Edits to a minibinder against a GlcNAc-PI de-N-acetylase

The target was a GlcNAc-PI de-N-acetylase from Candidatus Lloydbacteria, or possibly one domain of it. Its site was a largely hydrophobic surface of strands, loops and flanking helices, with charged residues around the rim. Every structure and binding effect described here was predicted by computation, and none was measured.

Target sequence: MKILVVTAHPDDFETGMGGLALRLTQAGHTIISIVMTAGTDVKDTLVRIGESKSAHAFLGVIPVFAPFFIRQLWVNEDSRNTFRTMMEKISPNAVFAMWGMDIHQDHRAVSILTIEPCLQKGIHTELFAMEVCSRPGVPQSLGFAPTHYCDITGAAVATKREMLACHKSQGFDSIRVAHEEMERNRGTECGVRYAEAFVRLTRCGELHPELAKFLIPSPYKLPRMMGIDAKP

Starting binder sequence: STKERLELIALFLQQLLDLLIEKPENKNEDQIIIILIVLAWALRKMAKGFSNDDDDDDEDDEDFRELFRIALKEIKEQ

Structure prediction before any mutation:
Amino acid sequence: MKILVVTAHPDDFETGMGGLALRLTQAGHTIISIVMTAGTDVKDTLVRIGESKSAHAFLGVIPVFAPFFIRQLWVNEDSRNTFRTMMEKISPNAVFAMWGMDIHQDHRAVSILTIEPCLQKGIHTELFAMEVCSRPGVPQSLGFAPTHYCDITGAAVATKREMLACHKSQGFDSIRVAHEEMERNRGTECGVRYAEAFVRLTRCGELHPELAKFLIPSPYKLPRMMGIDAKP
Amino acid sequence: STKERLELIALFLQQLLDLLIEKPENKNEDQIIIILIVLAWALRKMAKGFSNDDDDDDEDDEDFRELFRIALKEIKEQ
């Protein structure tokens, strides 16, 4: 399968799907990773591109960077047409997008631009949102309700940790600890030790057989609301 | 600034060159297509300053148009 992943900043890819990406590449699937911004200026961009390339190298993936600084992404007619053209030319079997309910403007912009063309007539691709959010605790309050999980227990989570460690300029702070806690919690939800969580956005049909091998459907009856079981 | 935007474009062109040099059996075709698409987008965004359309949030980059033309000419002449 050809899998397209579009992210806003360096480390978003590893955070959202580093473990799943390892399992997919080990199974012989192609991952195309696009990072839409890398830094706030040229010096910061050089540092963060280097870190991102080092992280992707654990998967044998060469990332593509777009020539924009952080906070320079806008949803307008030109950017929408650009992403539509990209989706048509690349024709991926699956797309992984940023979650749209986020306080960071780049996350929202990239999410909209990635998701919108996947819903057009004549485009047939699986579409998932990744759990990449600007702060721990905010994603759940903004309705990220997993439909599927990837078991990353063992080598996959270990590799994911090494990929994240490549981002030296971001420091080793509470955000990394929070990501580990999120993965452990998602593992508990689907009956494994560590998991990555996803929301399937495109439709209610059967999951593509090649993806179904890596994804655990949520064991919970889905509420009509995202993510919250307020009344059992 | 305009200078920083041109430097970012130069980094992007270097990314394209690196992929072209490492052309192992067309594995990079999709990546090259994506780079060309986002390059064209970035160049269109920069060229908007040349038309003087209402681009509200930016200090104008009227000199950007001239710097950009000079940079493209220099690249072309290599």

The 78-residue binder met the site with its first two helices. Each mutant was made from, and compared with, the best design so far, called the template. Edits always refer to binder residues.

1. Phe12Tyr+Arg44Ile. Phe12, in helix 1, lay against target Phe65, Ala66 and Pro67. Arg44, in helix 2, formed a salt bridge with target Asp78 and a hydrogen bond to Thr82. The predicted verdict was detrimental, and the template stayed. The mutant could not be placed reliably on the target. A hydroxyl in greasy surroundings or the loss of arginine's polar bonds could have been responsible.

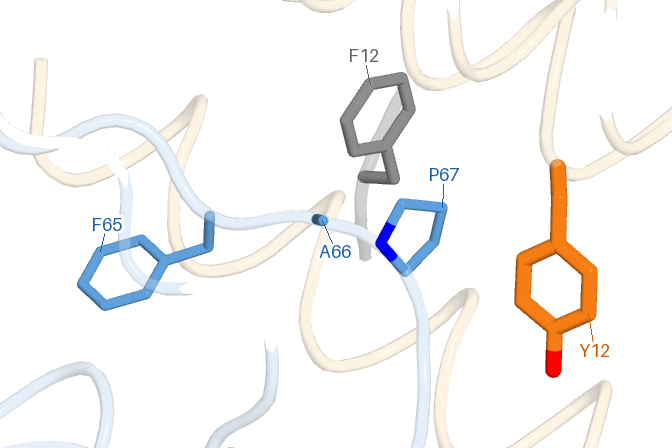
Phe12Tyr laid onto the earlier design's pose near target Phe65, Ala66 and Pro67, with the old side chain gray, the new one orange and target residues blue. Only one of the repeated predictions is pictured each time, with dashes for its possible hydrogen bonds; the text counts only contacts that most of the models share.

2. Val38Phe. Val38, in helix 2, touched target Ala66 and Pro67. This edit pushed predicted binding upward, and the mutant became the template. The ring kept Ala66 and reached target Ile34, Met36, Thr82, Phe83 and Met86, probably filling a hydrophobic hollow that valine was too small to occupy.

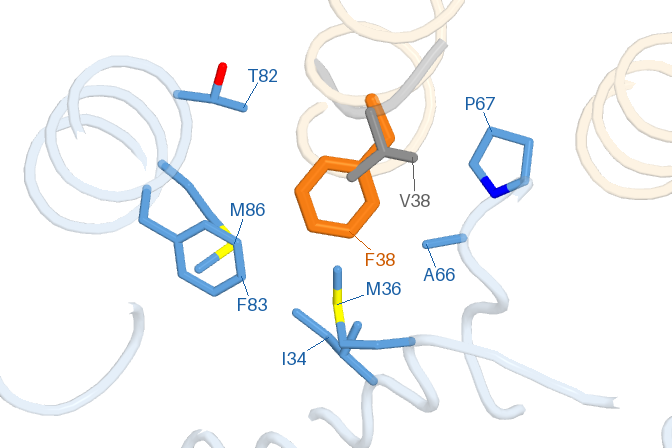
Val38Phe among target Ile34, Met36, Ala66, Pro67, Phe83 and Met86.

3. Glu7Asp. Glu7, in helix 1, rested on target Val42. Swapped into the template, aspartate left modelled binding about the same and was not kept. It still touched Val42 and carried the same charge, so the extra length of glutamate seemed to matter little.

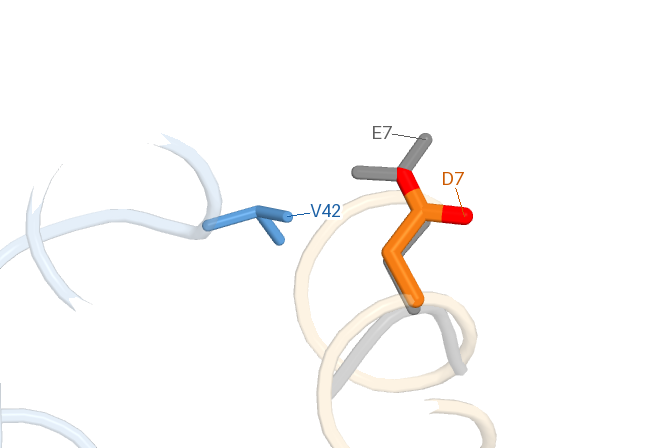
Glu7Asp beside target Val42.

4. Leu19Gln+Ile34Phe. Leu19, in helix 1, contacted target Ile62, while binder Ile34, in helix 2, sat among target Ile34, Val64, Met86 and Ile90. The computed verdict was severely detrimental, and both edits were dropped. No trustworthy binding position emerged. Phenylalanine may have crowded a snug site, and glutamine may have weakened a nonpolar contact, but the effects could not be separated.

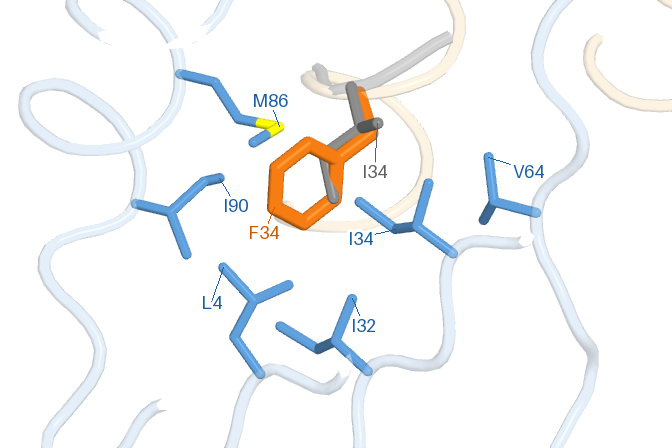
Ile34Phe near target Ile34, Val64, Met86 and Ile90.

5. Phe12Ile+Asp30Ser. Phe12 covered target Phe65, Ala66 and Pro67. Asp30, in helix 2, paired with target Lys2 and touched Ile32 and Ile90. Together the edits moved predicted binding upward and entered the template. Ile12 retained only Pro67, and Ser30 only Ile32. Meanwhile binder Phe38 traded target Met36 and Thr82 for Val64, Phe65 and Pro67, and binder Leu8 lost target Phe68. A smaller residue 12 may have let the Phe38 ring settle against this loop, though neither edit was tested alone.

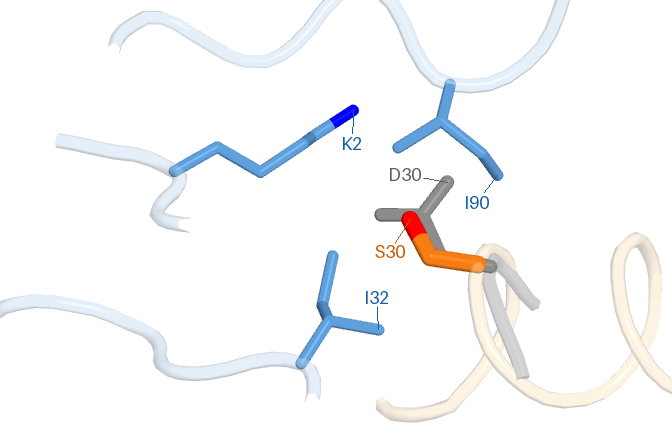
Asp30Ser near target Lys2, Ile32 and Ile90.

6. Trp41Leu. Trp41, in helix 2, spanned target Met36, Phe68, Leu73, Ser79, Thr82 and Phe83, and hydrogen-bonded to Asp78. Placed in the template, leucine impaired predicted binding and was discarded. It touched only Phe68, Asp78 and Thr82. New contacts elsewhere, including a salt bridge from binder Lys48 to target Asp78, apparently could not replace the broad indole ring and its hydrogen-bonding NH.

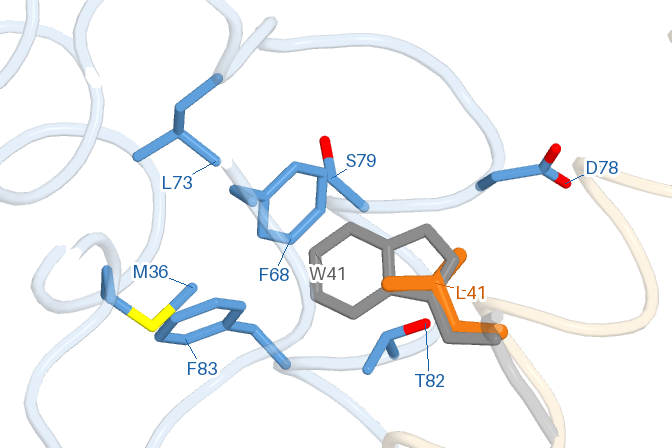
Trp41Leu among target Met36, Phe68, Leu73, Asp78, Thr82 and Phe83.

7. Arg5Glu+Asp18Glu. Both positions lay in helix 1, where Arg5 had no lasting target contact and Asp18 only grazed target Lys53. The modelled verdict was beneficial, and the pair was carried forward. Glu18 formed a salt bridge with Lys53, while Glu5 stayed clear of the target. The longer reach of glutamate at 18 was the likely explanation, although the charge reversal at 5 may have contributed.

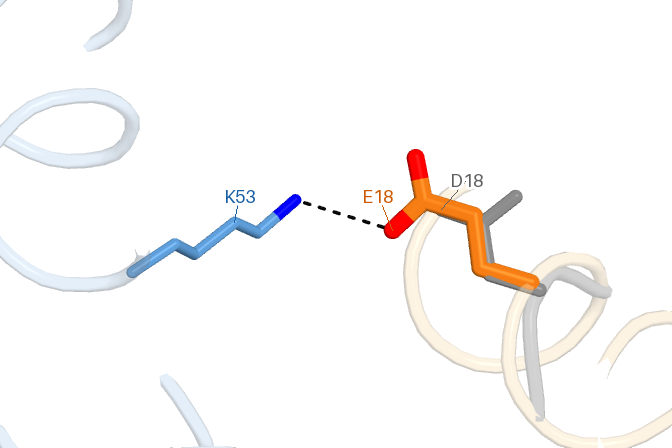
Asp18Glu beside target Lys53.

8. Glu7Lys. Glu7 still leaned on target Val42. Reversing its charge pushed computed binding downward, so glutamate remained. Lysine touched Val42 too, and the contacts did not explain the loss. Since aspartate had been tolerated, this position may prefer negative charge to positive.

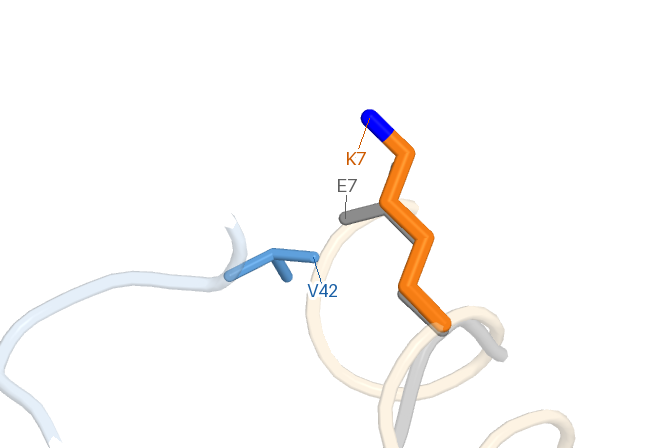
Glu7Lys next to target Val42.

9. Ile34Phe+Arg44Leu. Binder Ile34 nestled against target Ile34, Val64, Met86 and Ile90, and Arg44 bonded to target Asp78 and Thr82. Introduced into the template, the pair greatly impaired predicted binding and was set aside. Phe34 left Val64 and reached target Leu4 and Ile32, while Leu44 made no persistent contact. Both an oversized ring and the lost polar bonds were plausible causes. Ile34Phe and the removal of Arg44 had each appeared in an earlier losing mutant, but never alone.

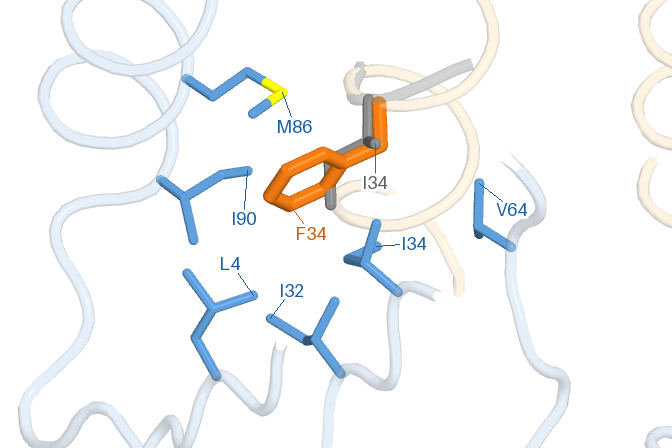
Ile34Phe among target Leu4, Ile32, Ile34, Val64, Met86 and Ile90.

10. Leu11Tyr. Leu11, in helix 1, lay on target Leu46. The predicted verdict was detrimental, and the template was unchanged. Tyrosine contacted target Ile49 and Phe65 instead, and binder Trp41 regained a hydrogen bond to target Asp78. Despite these additions, a rigid ring with a polar tip seemed to fit this nonpolar patch less well than leucine.

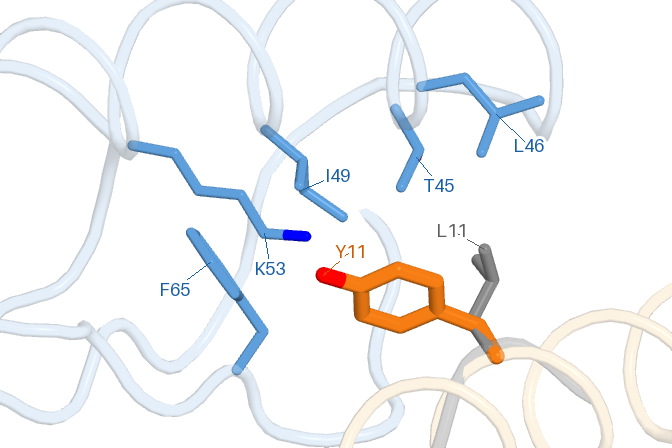
Leu11Tyr near target Leu46, Ile49 and Phe65.

11. Glu7Ile+Phe38Val. Glu7 touched target Val42, and Phe38 contacted target Ile34, Met86 and the stretch from Val64 to Pro67. These edits sent modelled binding downward, and neither was kept. Ile7 stayed on Val42, joined by binder Glu4, but Val38 reached only Ala66 and Pro67. Given mutant 2, emptying the hollow probably accounted for much of the loss.

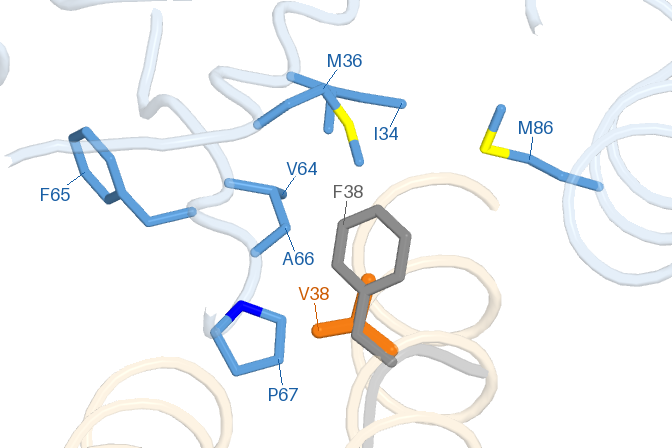
Phe38Val near target Ile34, Val64, Phe65, Ala66, Pro67 and Met86.

12. Leu8Ala+Ile37Leu. Leu8, in helix 1, lay against target Pro67 and Phe69, and Ile37, in helix 2, against target Met86. Swapped into the template, the pair sharply impaired predicted binding and was dropped. Leu37 kept Met86, but Ala8 lost Pro67. Other helix 1 contacts shifted: Glu4 and Glu7 let go of target Phe69 and Val42, and Gln15 moved its hydrogen bond from the backbone of target Phe65 to Lys53. Shortening residue 8 may have unseated the helix, though Ile37Leu could not be ruled out.

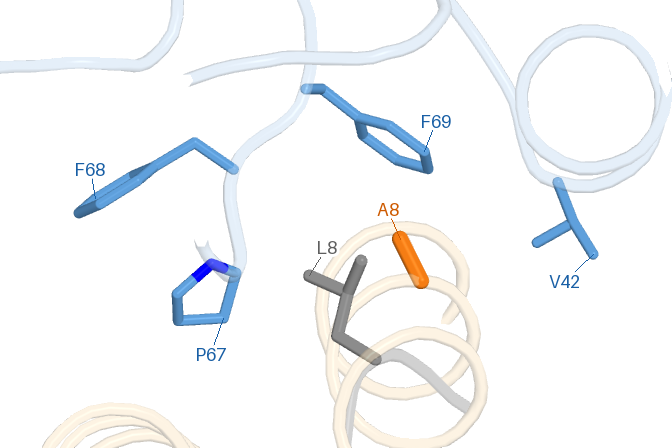
Leu8Ala near target Val42, Pro67, Phe68 and Phe69.

13. Leu8Met. Leu8 again started on target Pro67 and Phe69. The computed verdict was inconsequential, and leucine stayed. Methionine held both contacts and added target Phe68, suggesting that a hydrophobic side chain of roughly this size was sufficient.

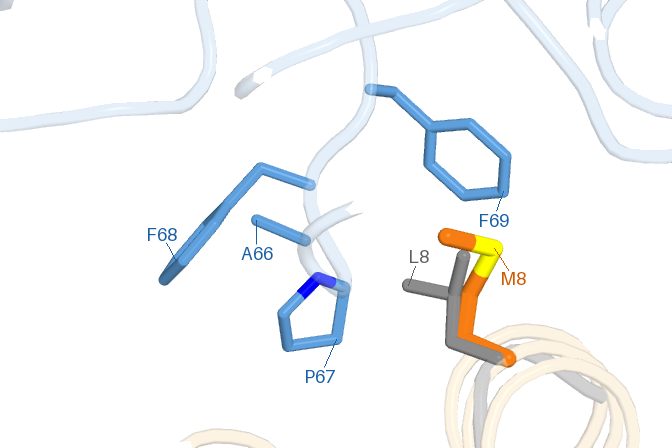
Leu8Met against target Pro67, Phe68 and Phe69.

14. Gln31Leu+Leu43Phe. In helix 2, Gln31 touched target Val64, and Leu43 had no regular target contact. The pair nudged no other edit aside and moved predicted binding upward, becoming part of the template. Leu31 stayed on Val64, and Phe43 remained off the interface. Binder Ser30 gained a hydrogen bond to target Lys2 and contact with Ile90, and Trp41 bonded to target Asp78. Leucine probably suited the nonpolar valine better than an amide did, but Phe43 might also have helped by steadying the binder's fold.

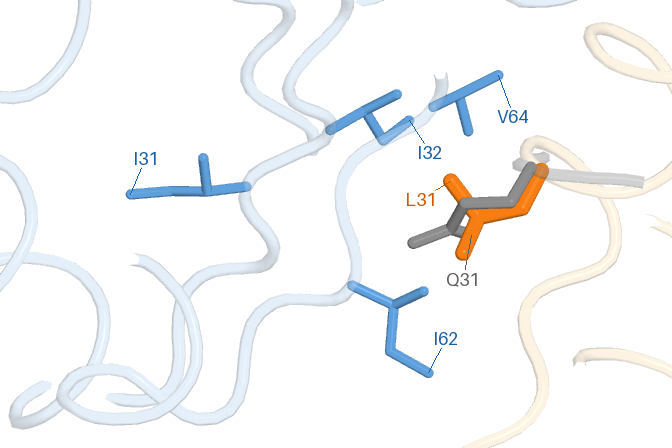
Gln31Leu near target Ile32, Ile62 and Val64.

15. Leu11Tyr+Ile34Val. Leu11 now rested on target Ile49, and binder Ile34 on target Ile34, Val64, Met86 and Ile90. Added to the template, the edits impaired modelled binding and were not retained. Tyr11 touched Ile49 and Phe65. Val34 kept the partners of isoleucine, although binder Ser30 and Ile33 lost target Ile90. Tyrosine was the likelier cause, having already fared worse alone.

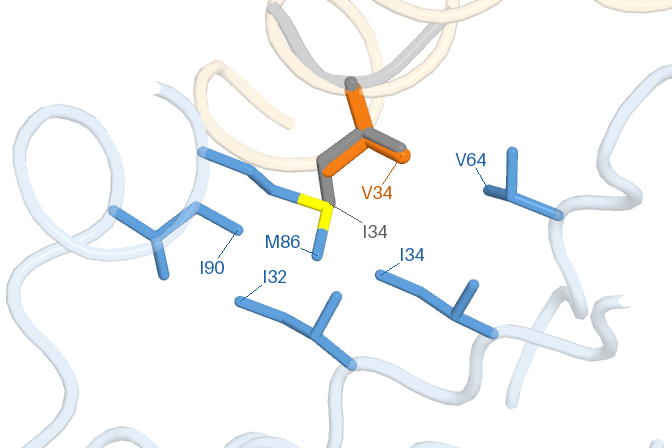
Ile34Val among target Ile32, Ile34, Val64, Met86 and Ile90.

16. Ile34Val+Asp63Glu. Binder Ile34 had the same partners as before, and Asp63, in helix 3, had no consistent target contact. The predicted verdict was inconsequential, so the template stood. Val34 lost target Met86, binder Ile33 lost target Ile90, and Glu63 stayed off the interface. The slightly smaller side chain at 34 appeared tolerable, which pointed further to tyrosine in mutant 15.

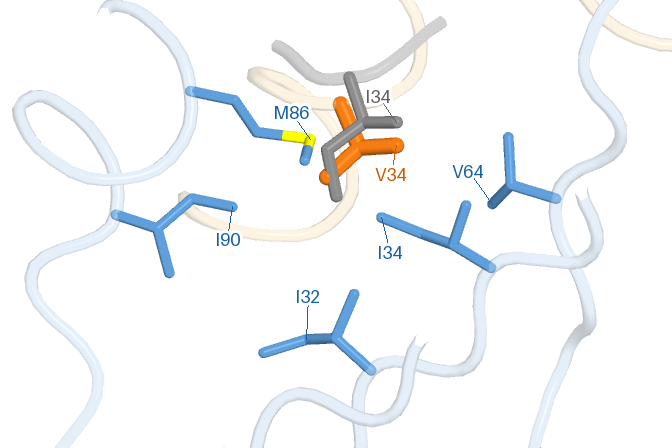
Ile34Val near target Ile34, Val64, Met86 and Ile90.

The best design was mutant 14, which carried Arg5Glu+Phe12Ile+Asp18Glu+Asp30Ser+Gln31Leu+Val38Phe+Leu43Phe. It was predicted to bind far better than the starting design, with a confidently modelled interface.

Final binder sequence: STKEELELIALILQQLLELLIEKPENKNESLIIIILIFLAWAFRKMAKGFSNDDDDDDEDDEDFRELFRIALKEIKEQ

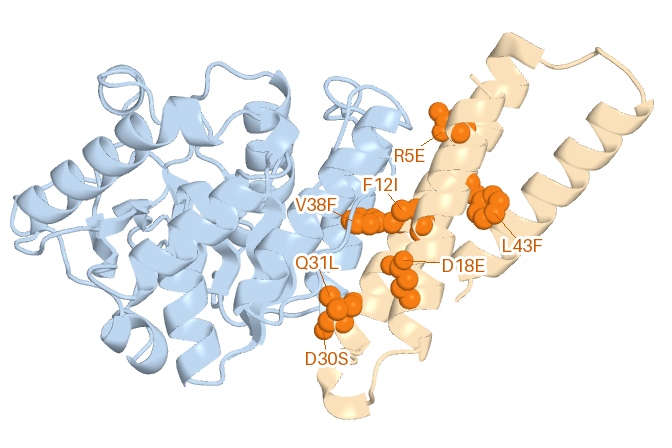
The whole final complex, with the target pale blue, the binder pale orange and side chains that differ from the start shown as orange spheres.

The predictions favored a hydrophobic center carried by helix 2, with phenylalanine at binder position 38 between target Ile34, Met86 and the Val64 to Pro67 stretch, and tryptophan at 41 against target Phe68, Phe83 and their neighbors. Around these they favored aliphatic side chains: leucine or methionine at 8, leucine at 11, and isoleucine or valine at 34. Isoleucine at 12, serine at 30 and leucine at 31 also belonged to improved designs, though each arrived with a second edit.

At the rim, the favored designs had an acid at 7, Gln15 bonded to the backbone of target Phe65, Glu18 paired with target Lys53, and Arg44 engaging target Asp78 and Thr82. The predictions argued most directly against valine at 38, leucine at 41, tyrosine at 11 and lysine at 7. On evidence from paired edits only, they also argued against alanine at 8, phenylalanine at 34 and a hydrophobic replacement for Arg44.